# Tuning a minibinder against an OB-fold protein

The target is an OB-fold nucleic acid binding domain protein from Luteitalea, possibly a single domain of it. The site spans strands and loops with both nonpolar and polar side chains.

Target sequence: MSRYSRPVLAVLLALGLAGCAMRAKTIADIRNDPGHYDHRQVEVTGRVTSAYSIPLVPYGLYKIDDGSAEITVLSQQRGTPSKGALVKVRGDVRQVANFGVTSVGLHIEEKDRDIVRR

Starting 63-residue minibinder: SFLDSLSKEELKYLKENYPEFIAQYRAANGEDDDDGDGADDPDFEAFYGGIANMLWRRYLAQQ

Predicted complex (target, then binder):
């Protein structure tokens, strides 16, 4: 047996158990029952599939996919995460965002994001 | 596309004052082509269209 690796192995197993906790609030769960999640804060981790920010205004739009489904995230910060980044997003589920005469449907109104992987 | 819904005056204003906004929209949309994830993505169209409308209305309020 090696002099090291046993504590590392135990830590890796504990991290695997944390992955199961994310299943309770998957993007598919939100999309399948949006009324239940409306106005509720959620935390989802997904890969950015598209991202658009406009330099002249403090708005950004990106989409994330957690393997179960894709959802739009609206940000009031300048800039968005890069396409392909793995991000953890915390925010409120909303069924409509109005942009004057247009509107975006079901989305997460971003409160915070963390880049999980660079 | 939202560009087709703009009046000539709105489009001229945006091209003159926010040329990168128009260029960014056209590049991201690829005209009629998809990039696989968002052919005619309604959230993308609503986002750009709403912002364009807000910029135009702000301009009109200043006149």
């Amino acid at each position: 047996m090696s002099r090291y690796s046993r504590p590392v192995l135990a830590v890796l197993l504990a991290l695997g158990l944390a992955g199961c906790a994310m299943r309770a609030k998957t993007i598919a769960d939100i999309r399948n029952d949006p009324g239940h999640y409306d106005h509720r804060q959620v935390e989802v981790t997904g890969r950015v599939t598209s991202a658009y920010s406009i330099p002249l205004v403090p708005y950004g739009l990106y989409k994330i996919d957690d393997g179960s489904a894709e959802i739009t995230v609206l940000s009031q910060q300048r800039g968005t995460p890069s396409k392909g980044a793995l991000v953890k997003v915390r925010g409120d589920v909303r069924q409509v965002a109005n942009f004057g005469v247009t509107s975006v449907g079901l989305h997460i109104e971003e409160k915070d994001r963390d880049i999980v992987r660079r | 596309s939202f560009l087709d819904s703009l009046s000539k005056e709105e489009l001229k204003y945006l091209k003159e004052n926010y040329p990168e906004f128009i260029a960014q929209y056209r590049a991201a949309n690829g005209e009629d082509d998809d990039d696989g994830d968002g052919a005619d993505d309604p959230d993308f169209e609503a986002f750009y269209g709403g912002i364009a409308n807000m910029l135009w209305r702000r301009y009109l309020a200043q006149q």

Every structure and binding outcome here comes from computation, not experiment. Each step edits the baseline, the best design so far.

## 1. F21→Y

Binder F21, in helix 2, rests against target I54. What does F21→Y do?

Predicted binding is about the same, so the baseline stays. Tyrosine still meets target I54, suggesting that its hydroxyl adds little.

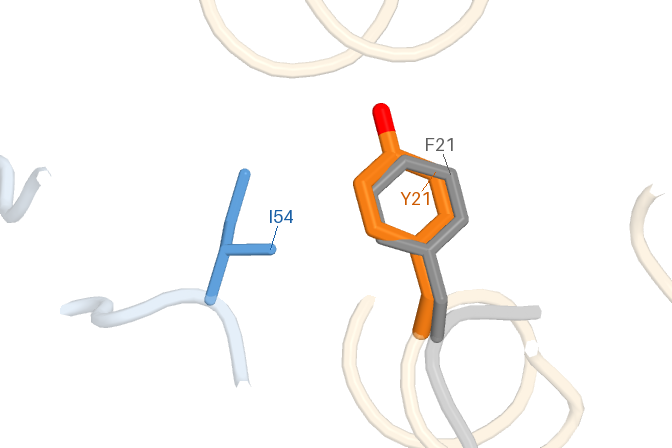
F21→Y beside target I54, with the old side chain gray, the new one orange and target residues blue. The close-ups each come from a single predicted structure, whose polar contacts are dashed; the description keeps to bonds found in a majority of the models.

## 2. D43→Y and F47→Y

In binder helix 3, D43 forms a salt bridge with target K63, hydrogen-bonds to T72 and touches V104. Binder F47 sits among target I54, Y59, G60, L61 and F99. Can both become tyrosine?

The pair is predicted to impair binding. No reliable placement emerges; lost charge or crowding could be responsible.

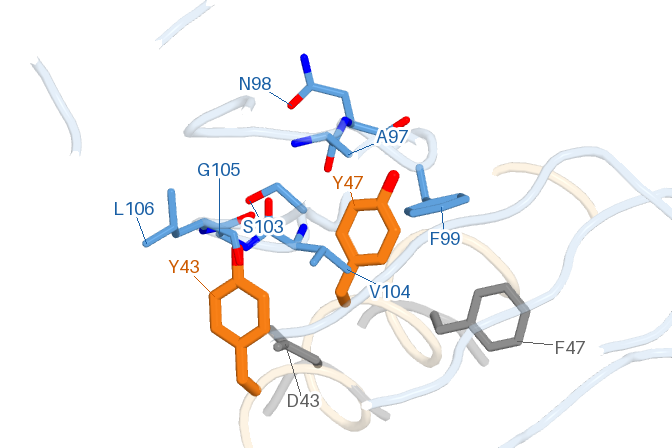
F47→Y and D43→Y near target F99 and V104, overlaid on the baseline pose.

## 3. Y18→L, D41→Q and A46→T

Binder Y18 touches target L56, binder D41 pairs with target K63, and binder A46 meets target T102 and S103. How do these three replacements fare?

The predicted effect is negative. The new contacts are uncertain, and losing the salt bridge is only one possible cause.

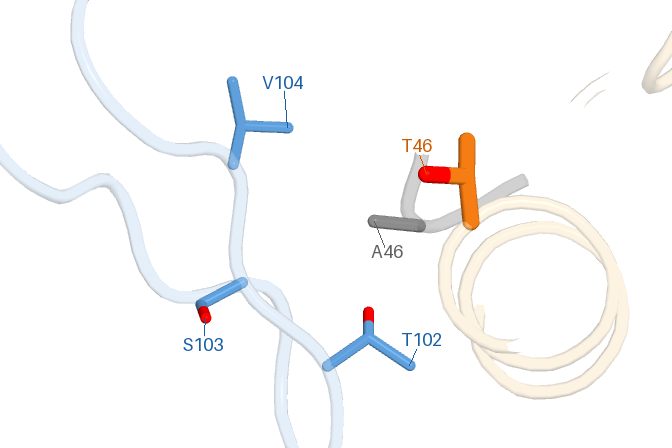
A46→T near target T102, S103 and V104, overlaid on the baseline pose.

## 4. D41→E

From a binder loop, D41 makes its salt bridge to target K63. What if D41→E lengthens the side chain?

This is expected to hurt. Glutamate cannot be placed with confidence, but since it keeps the charge, reach or loop geometry probably matters.

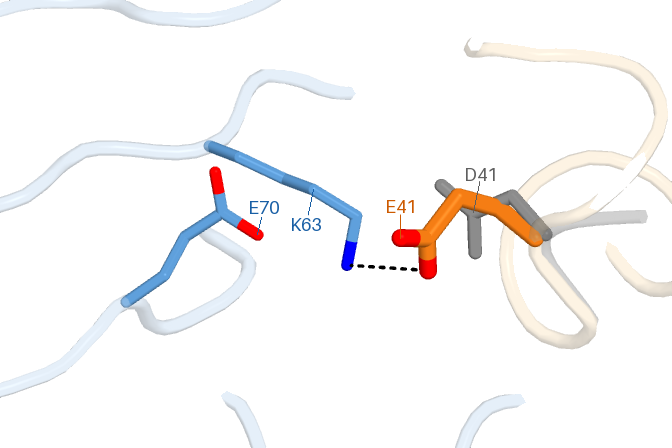
D41→E with target K63 and E70.

## 5. Q24→E

Binder Q24, in helix 2, hydrogen-bonds to the backbone of target S53. Does Q24→E make a difference?

The predicted effect is neutral, and the edit is set aside. Glutamate loses the bond and only grazes target P55, so that bond seems dispensable.

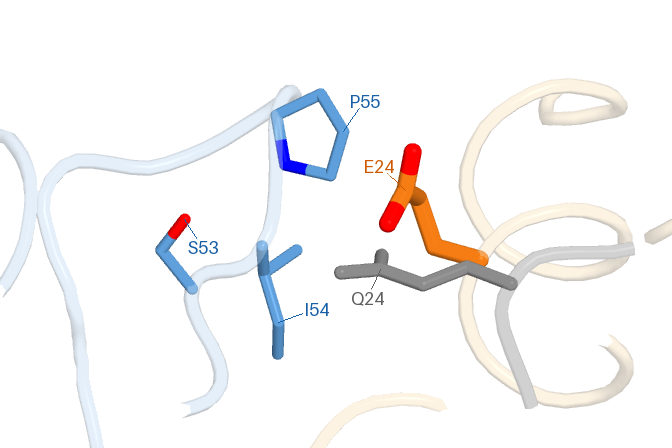
Q24→E with target S53, I54 and P55.

## 6. Y48→K

Binder Y48, in helix 3, leans on target I54. What happens with lysine there?

The variant is a poorer predicted binder. Its position is unresolved, but a flexible, charged chain plausibly covers isoleucine less well than a ring.

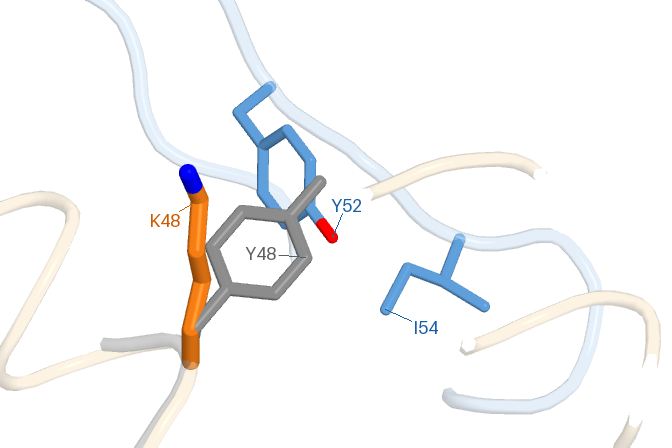
Y48→K with target Y52 and I54.

## 7. D37→Y, D43→N and F47→Y

Binder loop residue D37 brushes target T49 and K83. Binder D43 pairs with target K63, while binder F47 nestles by target L61 and F99. What comes of editing all three?

Together they are predicted to impair binding, and no dependable contacts explain why. F47→Y also appears in step 2, hinting that a hydroxyl is unwelcome in that nonpolar pocket.

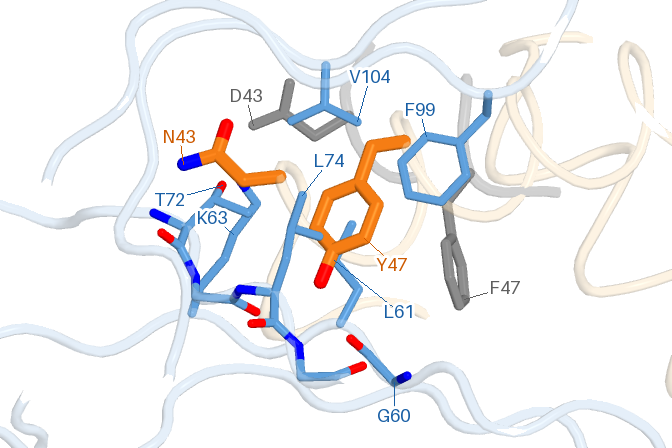
F47→Y and D43→N near target L61, K63, T72 and F99, overlaid on the baseline pose.

## 8. D43→V, G49→E and I51→Q

Along binder helix 3, D43 bonds to target K63 and T72, G49 skims target T102, and I51 contacts target I54, V57 and Y59. How does redistributing their polarity turn out?

The combination is expected to hurt. The bound arrangement is unclear, though valine cannot make aspartate's bonds and glutamine may suit the oily patch poorly.

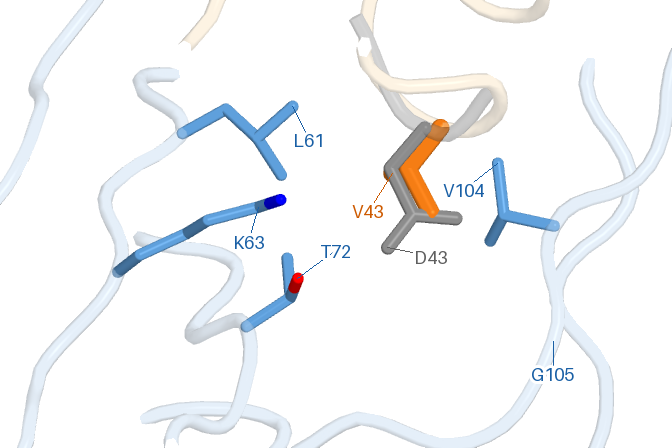
D43→V with target K63, T72 and V104.

## 9. F21→L

Binder F21 presents a ring to target I54. What changes with leucine?

Predicted binding holds steady, and F21 remains. Leucine also reaches target I54, and binder L55 picks up target V57. With step 1, this suggests that several hydrophobic shapes serve here.

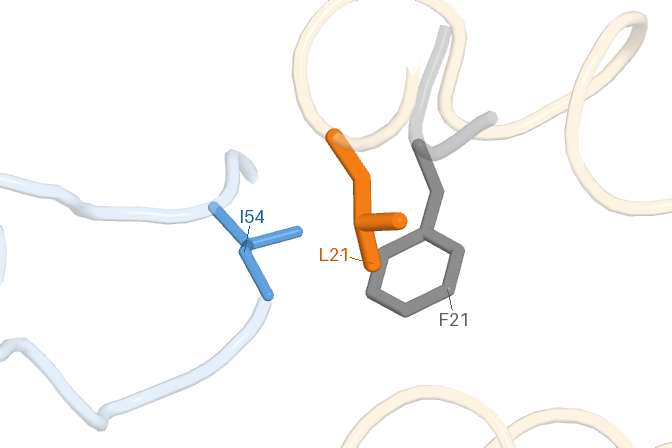
F21→L beside target I54.

## 10. D41→Q and G49→S

Binder D41 pairs with target K63, and binder G49 hardly reaches target T102. How do two neutral, polar replacements perform?

They make a poorer predicted binder, with no trustworthy pose. Steps 3 and 4 also replace D41, which points to aspartate's value, although serine may contribute here.

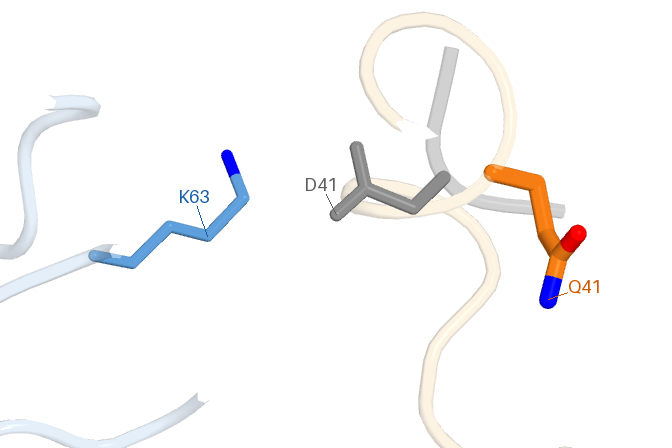
D41→Q beside target K63.

## 11. Y18→H and F44→V

Binder loop residue Y18 lies on target L56, and binder F44, in helix 3, on target Y52. What follows when both shrink?

The pair is predicted to improve binding and enters the baseline. Each new residue keeps the same partner, so the contacts neither explain the gain nor assign it to one edit.

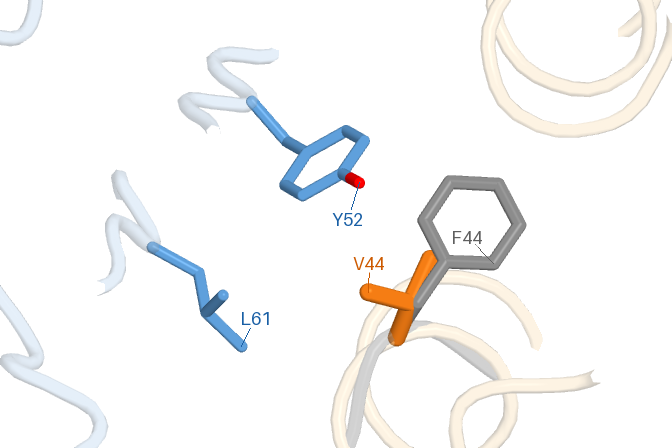
F44→V with target Y52 and L61.

## 12. D43→N

Binder D43 still engages target K63, T72 and V104. What does D43→N do alone?

The predicted effect is positive, and N43 is carried forward. It gives up the salt bridge but keeps target T72 and V104 and adds hydrogen bonds to the backbone of target G105 and L106. Nearby, binder F47 gains target L74, while binder G50 loses its bond to target T102.

Unlike aspartate, asparagine's side chain can donate hydrogen bonds, which probably suits this stretch of backbone. Step 7's loss may therefore reflect its other edits or its earlier baseline.

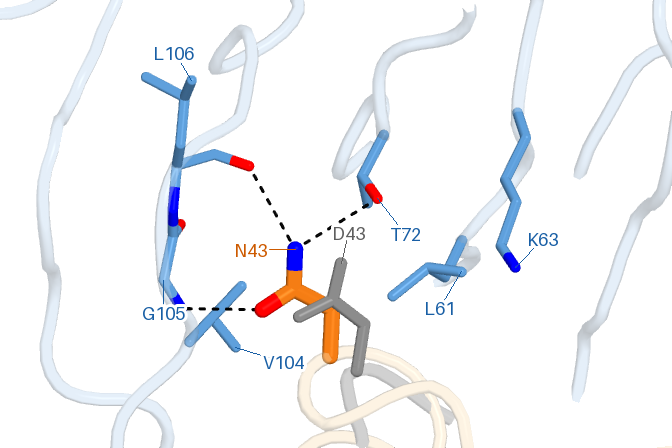
D43→N with target K63, T72, G105 and L106.

## 13. H18→R and L55→P

Binder H18 and L55 both touch target L56. How do arginine and proline fare in their places?

They are expected to hurt greatly, and the new contacts cannot be established. Proline lacks a backbone NH and may disrupt helix 3, though arginine could share the blame.

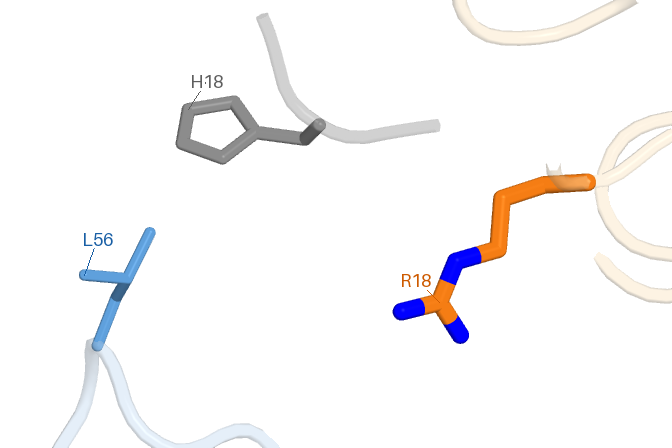
H18→R near target L56, overlaid on the baseline pose.

## 14. Q24→E and M54→L

Binder Q24 bonds to target S53, and binder M54, in helix 3, lies against target Y59 and F99. What do these edits do together?

The result is a far poorer predicted binder. Glutamate only skims target S53, I54 and P55, and leucine makes no lasting contact. Since Q24→E is neutral on an earlier baseline, M54→L is the likelier cause: branched leucine may lack methionine's reach toward the rings.

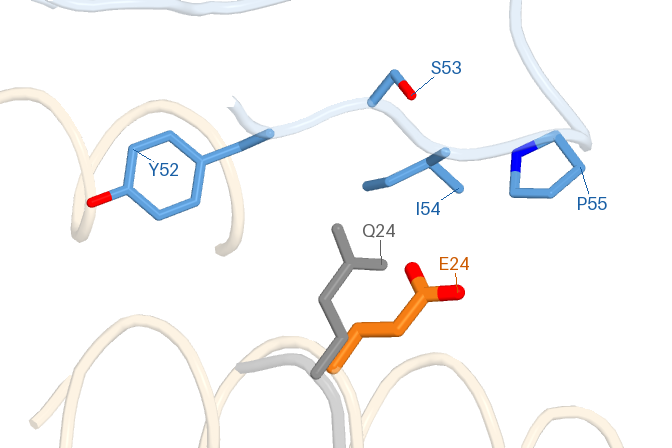
Q24→E with target Y52, S53, I54 and P55.

## 15. E10→Q, Q24→A and N53→D

Binder E10, in helix 1, has no stable target partner. Binder Q24 bonds to target S53, and binder N53, in helix 3, touches target V101. Where does this trio lead?

It is expected to help, and all three edits join the baseline. Q10 stays off the interface and A24 makes only glancing contact, while D53 adds a hydrogen bond to the backbone of target V101. Binder E20 now meets target P55, and binder H18 and L55 leave target L56. The new bond is a plausible contributor, but no edit is isolated.

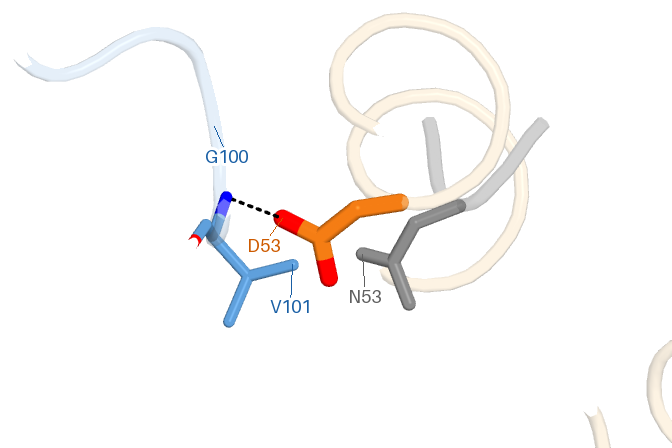
N53→D with target G100 and V101.

## 16. F2→M, D34→Q and Y48→F

Binder loop residues F2 and D34 lack steady target contacts, whereas binder Y48 rests on target Y52 and I54. What is the effect of these three edits?

They are predicted to improve binding and are kept. F48 retains both partners, and M2 and Q34 remain uninvolved. A ring without a hydroxyl may suit this patch, but the unchanged contacts leave the cause open.

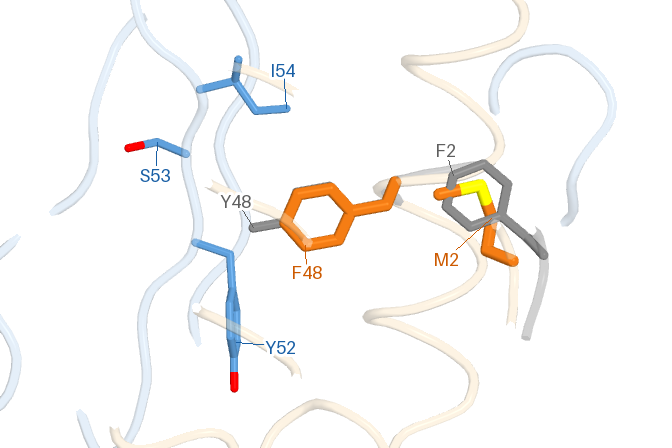
Y48→F and F2→M, with target Y52, S53 and I54.

## 17. D35→G, I51→G and D53→L

Binder loop residue D35 has no regular target contact. Binder I51 fits among target I54, V57, Y59 and F99, and binder D53 bonds to target V101. What do two glycines and a leucine bring?

The predicted effect is strongly negative, and the pose is uncertain. Glycine removes I51's packing surface and leucine cannot make D53's side-chain bond; either could matter.

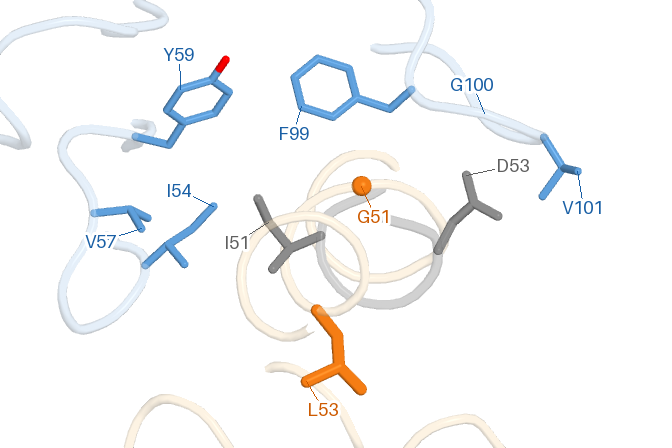
I51→G and D53→L near target I54, Y59, F99 and V101, overlaid on the baseline pose.

## What this target wants

The best design comes from step 16 and is a far better predicted binder than the start. It carries F2→M, E10→Q, Y18→H, Q24→A, D34→Q, D43→N, F44→V, Y48→F and N53→D.

Final sequence: SMLDSLSKEQLKYLKENHPEFIAAYRAANGEDDQDGDGADDPNVEAFFGGIADMLWRRYLAQQ

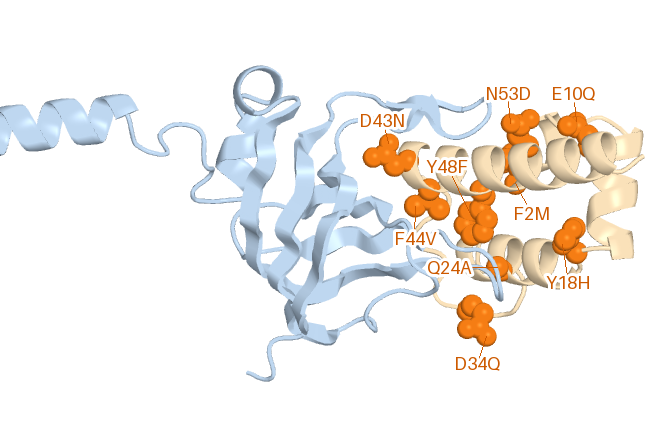
The final complex, with the target pale blue, the binder pale orange and side chains that differ from the start as orange spheres.

The predictions favor a nonpolar face on binder helix 3, where V44, F47, F48, I51 and M54 cover target Y52, I54, Y59, L61 and F99. Around it they favor short polar side chains: binder D41 for target K63, binder N43 for target T72 and the G105–L106 backbone, and probably binder D53 for the backbone of target V101. Binder positions 21 and 24 appear more tolerant.

The predictions argue against lengthening binder D41 or putting lysine at 48. Less certainly, because these edits come in combinations, they also disfavor tyrosine at 47, glycine or glutamine at 51, leucine at 54 and proline within helix 3.